# Mutations at a nanobody interface with a clostridial TetR-type protein

The nanobody covers a surface of helices and adjoining loops on a transcriptional regulator from Clostridia, a TetR C-terminal Firmicutes type domain-containing protein. The site mixes hydrophobic side chains with lysines, acidic groups and accessible backbone. All structures and binding effects described here are inferred by computation, not observed in experiments.

Target sequence: MGKNLKFVNEKHEKNYISLINKFVSKINKDIDVVLKLISIDEVYNIAKEYIKGTTIEFKELLNDSRMTNTALFIGELAYSFLIKKFAVKSISSTRNLDTDTRNFIINLLDSYATLDKQKISCA

Starting nanobody: QVQLVESGGGLVQAGGSLRLSCAVSGRTSRIYNMGWFRQAPGKEREFVAGIERLFGETYVADSAKGRFTISRDNAKNSVYLQMDSLKPEDTALYYCAAGTKFDYGITVGPEEYNYWGQGTQVTVSS

Structure prediction before any mutation:
Amino acid sequence: MGKNLKFVNEKHEKNYISLINKFVSKINKDIDVVLKLISIDEVYNIAKEYIKGTTIEFKELLNDSRMTNTALFIGELAYSFLIKKFAVKSISSTRNLDTDTRNFIINLLDSYATLDKQKISCA
Amino acid sequence: QVQLVESGGGLVQAGGSLRLSCAVSGRTSRIYNMGWFRQAPGKEREFVAGIERLFGETYVADSAKGRFTISRDNAKNSVYLQMDSLKPEDTALYYCAAGTKFDYGITVGPEEYNYWGQGTQVTVSS
């Protein structure tokens, strides 16, 4: 029995479904986290231009001048999951996340930590 | 608009130590890389050490490996270069630099750095 992750809103969920259909052949727990993060609407409006097949061009995305501080925070977090490298960084950073987005991210990270404990040897 | 101010240079005898500091002010939200470069008279500016923001990873040039350590204090918006076991060939003007381009890893080319300090002189006597 899996826990249902509550998306920020319906638009976020629609964006995610659009992405997951493209990544079916490459999906794993880390890629799924990446897709759930970049599908958040503030990021997705820009990130969709940088998805080429099953590749996300993070170098170009994070350098895009249209990225707000909130979008950069989310994009940088997604990049950390892509490369499996995690900095000690507080979710309560100076970037002002709205409550729904903050709750989504906290729940996503908590769910990932549970899965990571089951696969310690893969680190 | 980012400003970088170096301090901590000076005259030291070979085998001694110095700690350079770089205070960073202004718009820092898009700074992804901080680095130390040095330039001796008649030579090209060369990379000494760097630190990237996201994961705190560091790289030290081969000429300084094992002797120099770069570190960062996020609360003070400062970057430090601890220089131990100094040699006369370490004599140079040392520059702090900041880069705003995200790249995969630490950038070592001076062209990848957008902001530069005025430099602080390090002189190592034999």

Initially, the binder's CDR1 meets the target around L62, L72 and E76, CDR2 lies against the stretch from E76 to K89, and CDR3 reaches K59, L62, N63 and Y79. Each design is made from and compared with the template, meaning the best design so far.

## M34V, K101R, Y104D and T107R

Combining M34V in CDR1 with K101R, Y104D and T107R in CDR3 improves predicted binding. Y104 rests against target K59 and Y79 and hydrogen-bonds to the K59 backbone, whereas D104 forms a salt bridge with K59 and a hydrogen bond with Y79. Position 101 only grazes the target, and 34 and 107 make no lasting contact. The new charge pair is a plausible contributor, though it is not isolated. All four mutations enter the template.

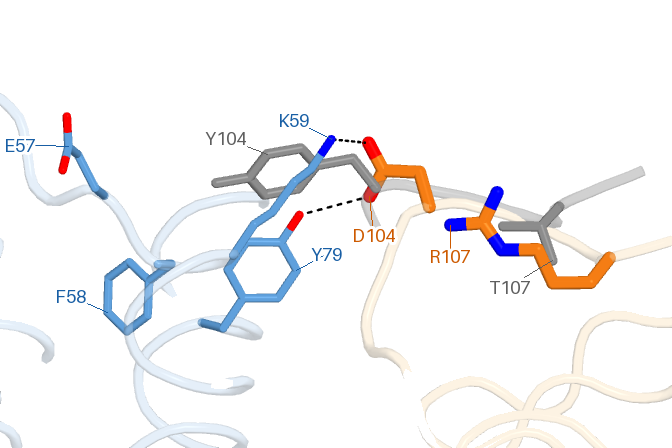
Y104D and T107R with target E57, F58, K59 and Y79, showing old side chains in gray, new ones in orange and target residues in blue. Throughout, dashed lines are the polar contacts of just the one model drawn; the text goes by what most predictions agree on, which may be fewer bonds.

## R30S

R30S in CDR1 greatly reduces predicted binding. The arginine hydrogen-bonds to the backbone of target L62, D64 and M67 and lies against L72. Serine, probably too short to reach these groups, keeps no stable contact. The template retains R30.

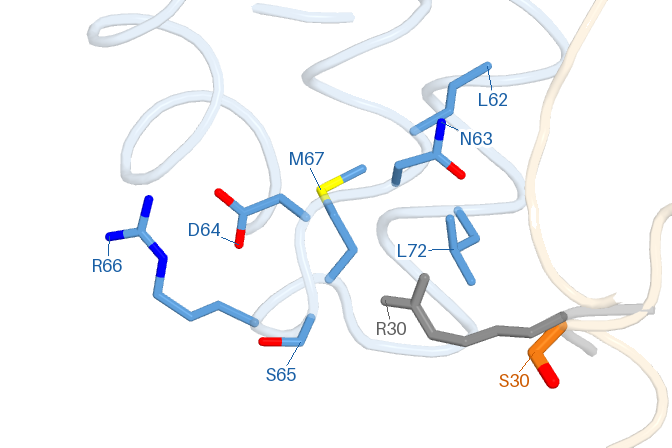
R30S with target residues L62 through M67 and L72.

## S29L and D104G

The design carrying S29L and D104G is far inferior by the score and is discarded. It removes the CDR1 hydroxyl that bonds to target N69 and the CDR3 carboxylate that engages target K59 and Y79. No reliable binding geometry emerges, and the two effects cannot be separated.

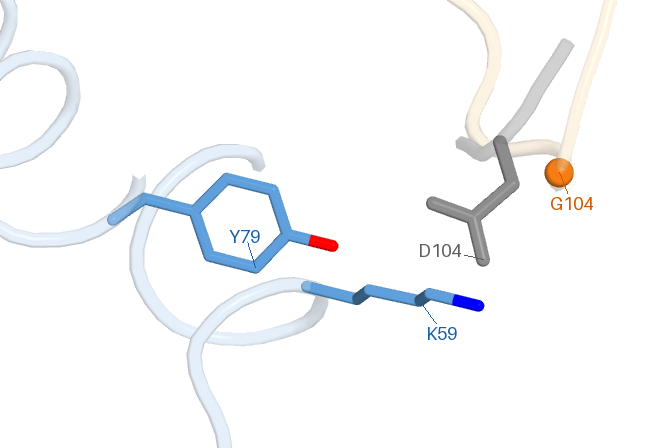
D104G laid onto the template's pose, with target K59 and Y79.

## R101K

With R101K, predicted binding is essentially unchanged. Arginine brushes target E60 and N63, and lysine brushes only N63. This reversal suggests that K101R contributes little to the earlier gain. The template keeps R101.

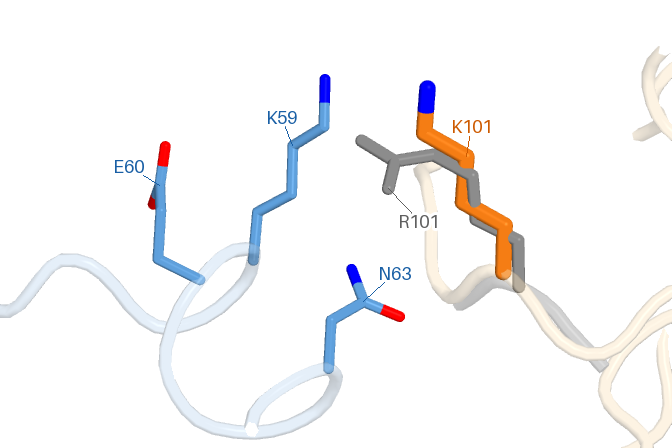
R101K with target K59, E60 and N63.

## D104L

D104L reduces predicted binding. Leucine lies against target Y79 but can form neither the hydrogen bond to it nor the salt bridge with target K59. Hydrophobic contact apparently does not repay these polar losses, so D104 stays.

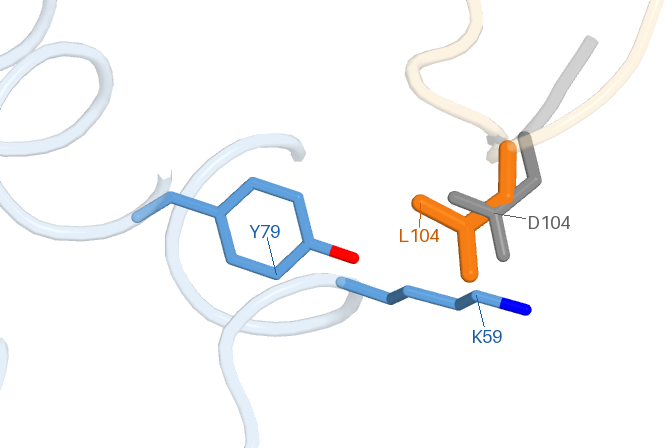
D104L with target K59 and Y79.

## F102Y and D104E

Together, F102Y and D104E leave predicted binding about the same. Y102 preserves the phenylalanine's contacts with target K59, L62, N63 and Y79 and adds a hydrogen bond to Y79. The longer E104 loses the salt bridge with K59 and only skims Y79. A gain may offset a loss, or both mutations may matter little. Neither is retained.

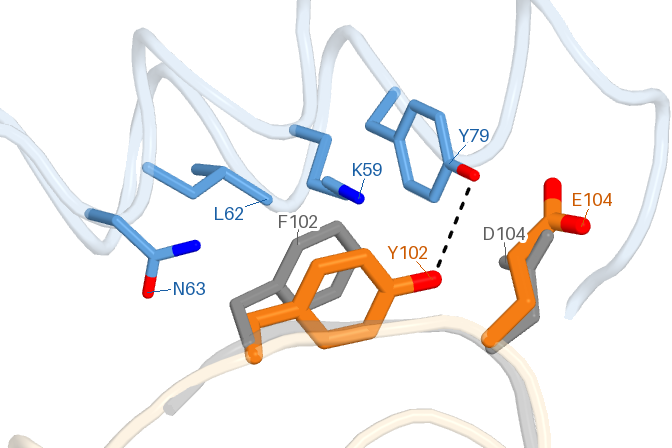
F102Y and D104E with target K59, L62, N63 and Y79.

## S29Q

S29Q gives a design that is superior by the score and becomes the template. In CDR1, a hydrogen bond to target N69 gives way to packing against the same residue, while binder D104 gains packing against target K59. These modest changes do not clearly explain the improvement.

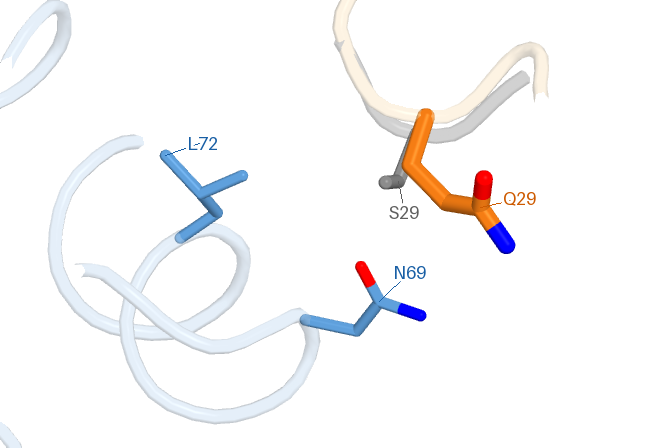
S29Q with target N69 and L72.

## R101L, F102M, D103P and D104T

Rewriting CDR3 with R101L, F102M, D103P and D104T sharply reduces predicted binding. The loop loses both acids that pair with target K59 and the ring lying against K59, L62 and Y79, and proline may also distort its backbone. The design cannot be placed with confidence, so the cause remains unresolved. The template stands.

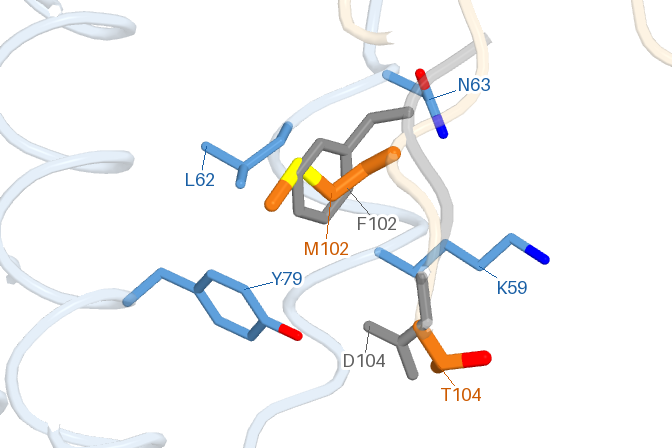
F102M and D104T with target K59, L62, N63 and Y79.

## Y32R, F55L, F102Y and D103S

The combination of Y32R, F55L, F102Y and D103S is far inferior by the score. In the template, Y32 bonds to target E76, F55 covers target Y79, I83 and K85, and D103 pairs with target K59. The replacements yield no dependable pose and are dropped. The earlier tolerance of F102Y, alongside D104E, points tentatively to the other three mutations.

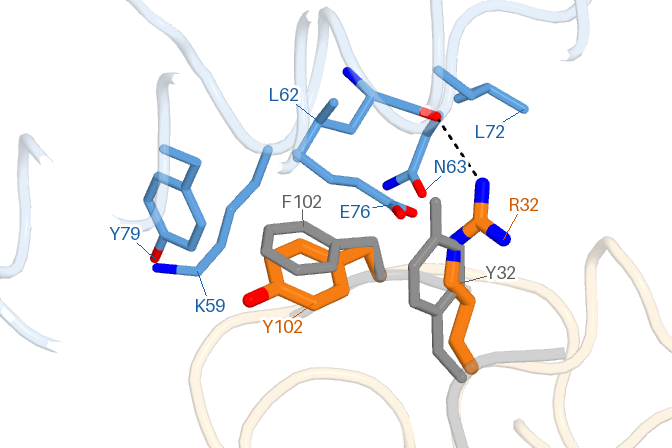
F102Y and Y32R with target K59, L62, N63, L72, E76 and Y79.

## R53L and E57D

Predicted binding is improved when CDR2 carries R53L and E57D. Position 53 gives up a salt bridge with target E76 for a glancing contact with V88, while the shorter D57 maintains the salt bridge with target K85. Binder L54 gains a backbone-to-backbone hydrogen bond with target V88 and packing against K89, and binder F55 now reaches target F86. The loop seems to fit the target more closely, although neither mutation can be credited alone. Both join the template.

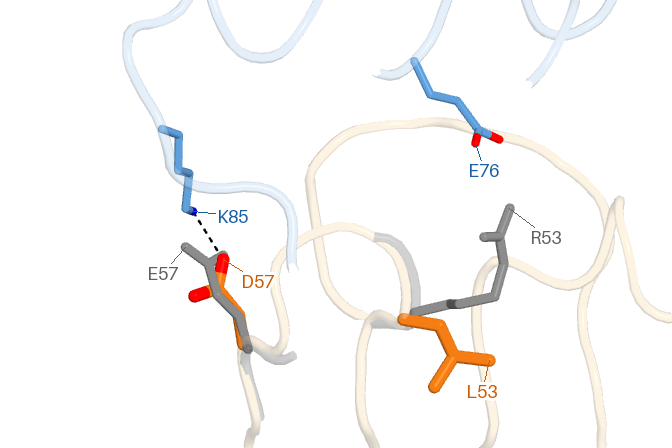
E57D and R53L with target E76 and K85.

## R30I and L54F

Pairing R30I with L54F reduces predicted binding. Isoleucine cannot reproduce the arginine's hydrogen bonds to the target backbone. F54 contacts target E76, Y79 and A87 but loses V88 and K89. The nanobody shifts: its V24 and R27 find new partners, while its F55 leaves target S80, K85 and F86. The gains apparently fail to compensate, and neither mutation is kept.

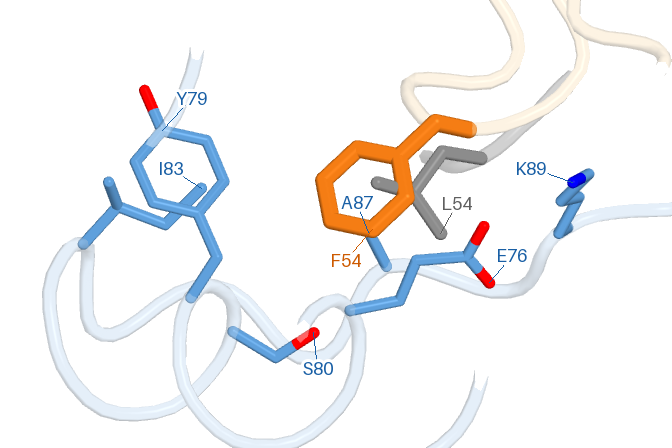
L54F with target E76, Y79, S80, I83, A87 and K89.

## L54F and F102L

L54F with F102L is inferior by the score and is set aside. F54 again lacks the backbone bond to target V88, and neighbouring F55 loses target S80, F86 and A87, suggesting that the added bulk unsettles CDR2. L102 holds on to target L62 and N63 but not K59 or Y79. Either mutation could account for the decline.

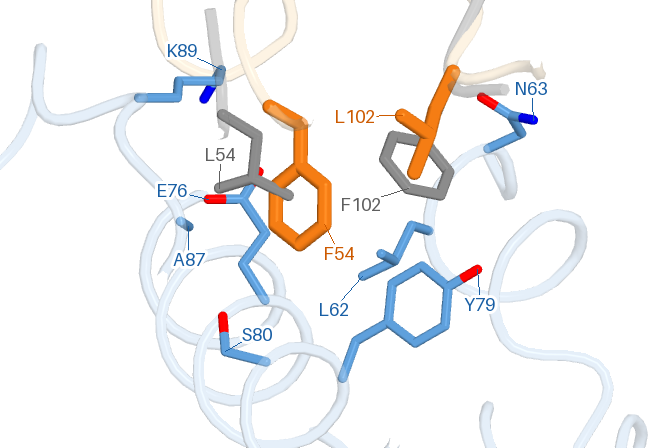
L54F and F102L with target L62, N63, E76, Y79, S80, A87 and K89.

## L54F, D57I, F102L and D104R

With L54F, D57I, F102L and D104R, predicted binding is greatly reduced, and no trustworthy pose is found. Beyond the preceding pair, this design removes acids that bridge to target K85 and K59 and introduces a positive charge that K59 may repel. These changes plausibly deepen the loss. The template is retained.

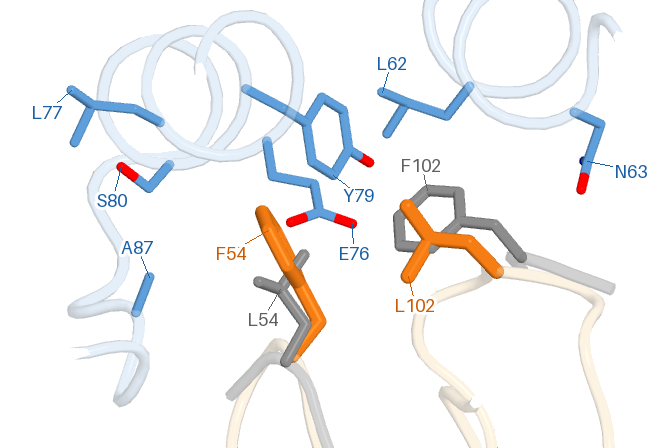
L54F and F102L laid onto the template's pose, with target L62, N63, E76, Y79 and A87.

## Y32R, G56Y, T100H and D103Q

Y32R, G56Y, T100H and D103Q make a design that is far inferior by the score. The tyrosine facing target E76 and an acid facing target K59 disappear, while larger side chains replace small ones that graze target V88 and N63. The pose is too uncertain to distinguish lost contacts from crowding, and nothing is carried forward.

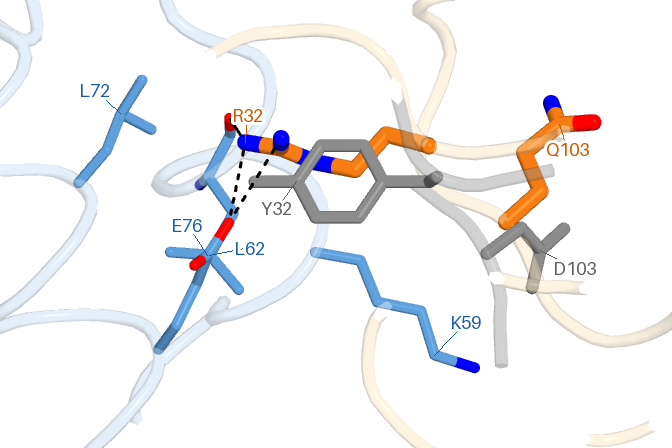
Y32R and D103Q with target K59, L62, L72 and E76.

## F102Q

F102Q alone greatly reduces predicted binding and leaves the complex poorly defined. The template's phenylalanine sits against target L62, Y79 and K59, where a flexible, polar amide is probably a poor substitute for a broad nonpolar ring. F102 stays.

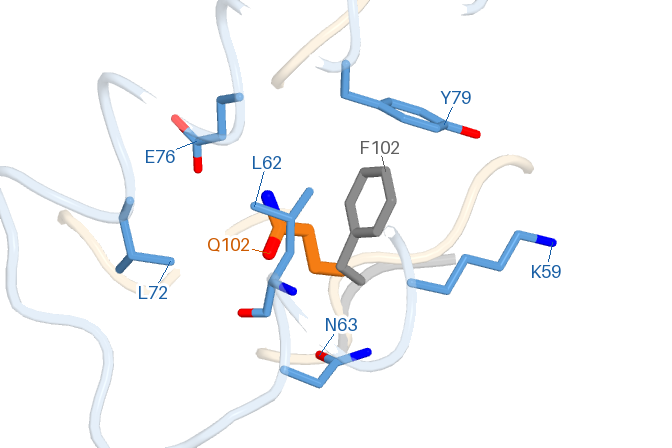
F102Q laid onto the template's pose, with target K59, L62, N63, L72, E76 and Y79.

## Q29S and V108R

Q29S and V108R leave predicted binding effectively unchanged. S29 trades packing against target N69 for a hydrogen bond and adds a backbone hydrogen bond to target K89. Neither residue at binder position 108 makes a persistent contact. The template stays as it is.

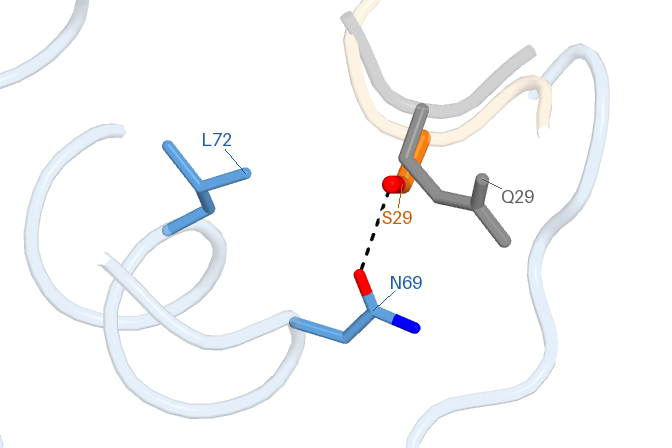
Q29S with target N69 and L72.

## Q29S

By itself, Q29S is about level with the template by the score. Serine again bonds to target N69 and K89, and binder R30 gains contact with target S65. Glutamine's earlier advantage may therefore depend on context, since CDR2 has changed in between. Q29 remains.

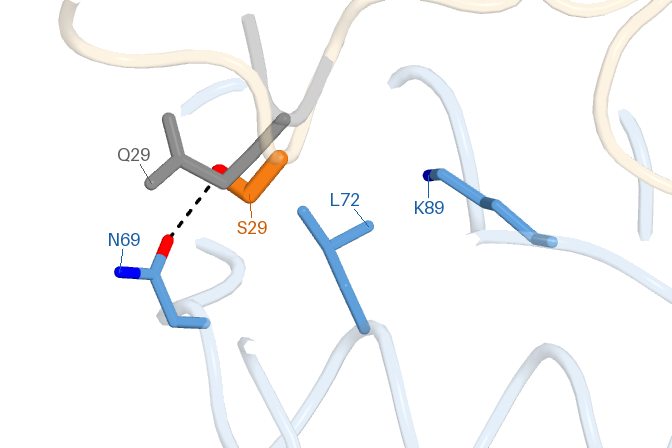
Q29S with target N69, L72 and K89.

## Y32P and F55Y

Introducing Y32P and F55Y strongly reduces predicted binding. Proline loses the tyrosine's hydrogen bond and packing with target E76. Y55 bonds to the E76 backbone but lets go of target F86 and A87, and binder D104 loses its hydrogen bond to target Y79. Each mutation's share is unknown, and neither is adopted.

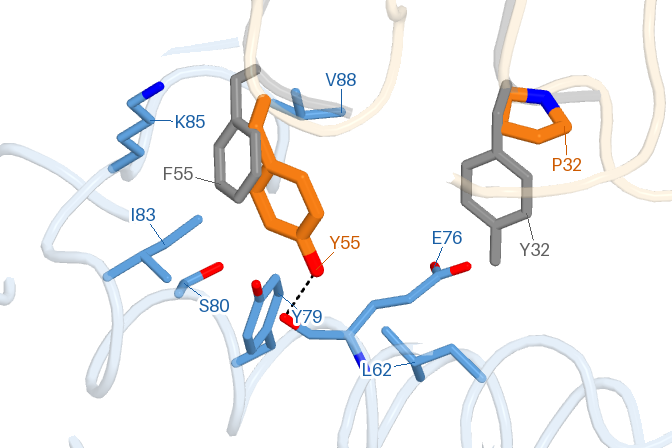
Y32P and F55Y with target L62, E76, Y79, S80, I83, K85 and V88.

## The resulting nanobody

The best design carries S29Q, M34V, R53L, E57D, K101R, Y104D and T107R. It is far superior to the starting nanobody by the score, and its interface is predicted with moderate confidence.

Final sequence: QVQLVESGGGLVQAGGSLRLSCAVSGRTQRIYNVGWFRQAPGKEREFVAGIELLFGDTYVADSAKGRFTISRDNAKNSVYLQMDSLKPEDTALYYCAAGTRFDDGIRVGPEEYNYWGQGTQVTVSS

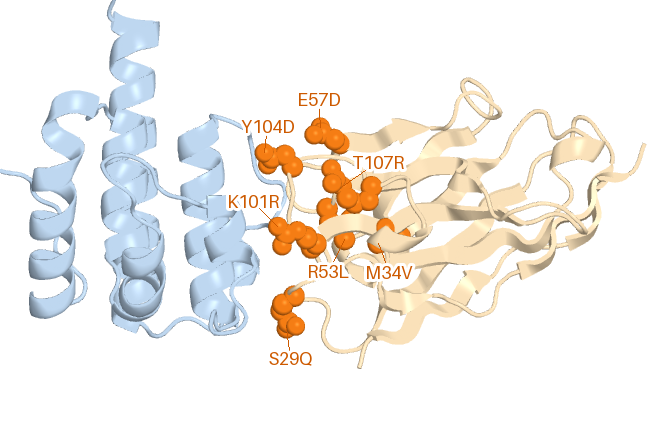
The final complex, with the target in pale blue, the binder in pale orange and side chains that differ from the start as orange spheres.

## What this target wants from a binder

The predictions most clearly favor arginine at binder position 30, reaching the target backbone at L62, D64 and M67, and an aromatic ring at 102, against target K59, L62 and Y79. They also favor acids opposite the target's lysines: D103 and D104 at K59, and D57 at K85. Of these acids, only D104 is tested alone.

Evidence from combined mutations supports Y32 against target E76 and F55 across target Y79, S80, I83 and the following loop. It also supports leucines at 53 and 54, with the backbone of 54 bonded to target V88. Binder position 101 accepts arginine or lysine, and 29 accepts glutamine or serine in the final design.

The predictions disfavor serine at 30, glutamine at 102 and leucine at 104 individually. They also disfavor the combinations that enlarge L54 to phenylalanine, replace Y32 or strip acids from CDR3.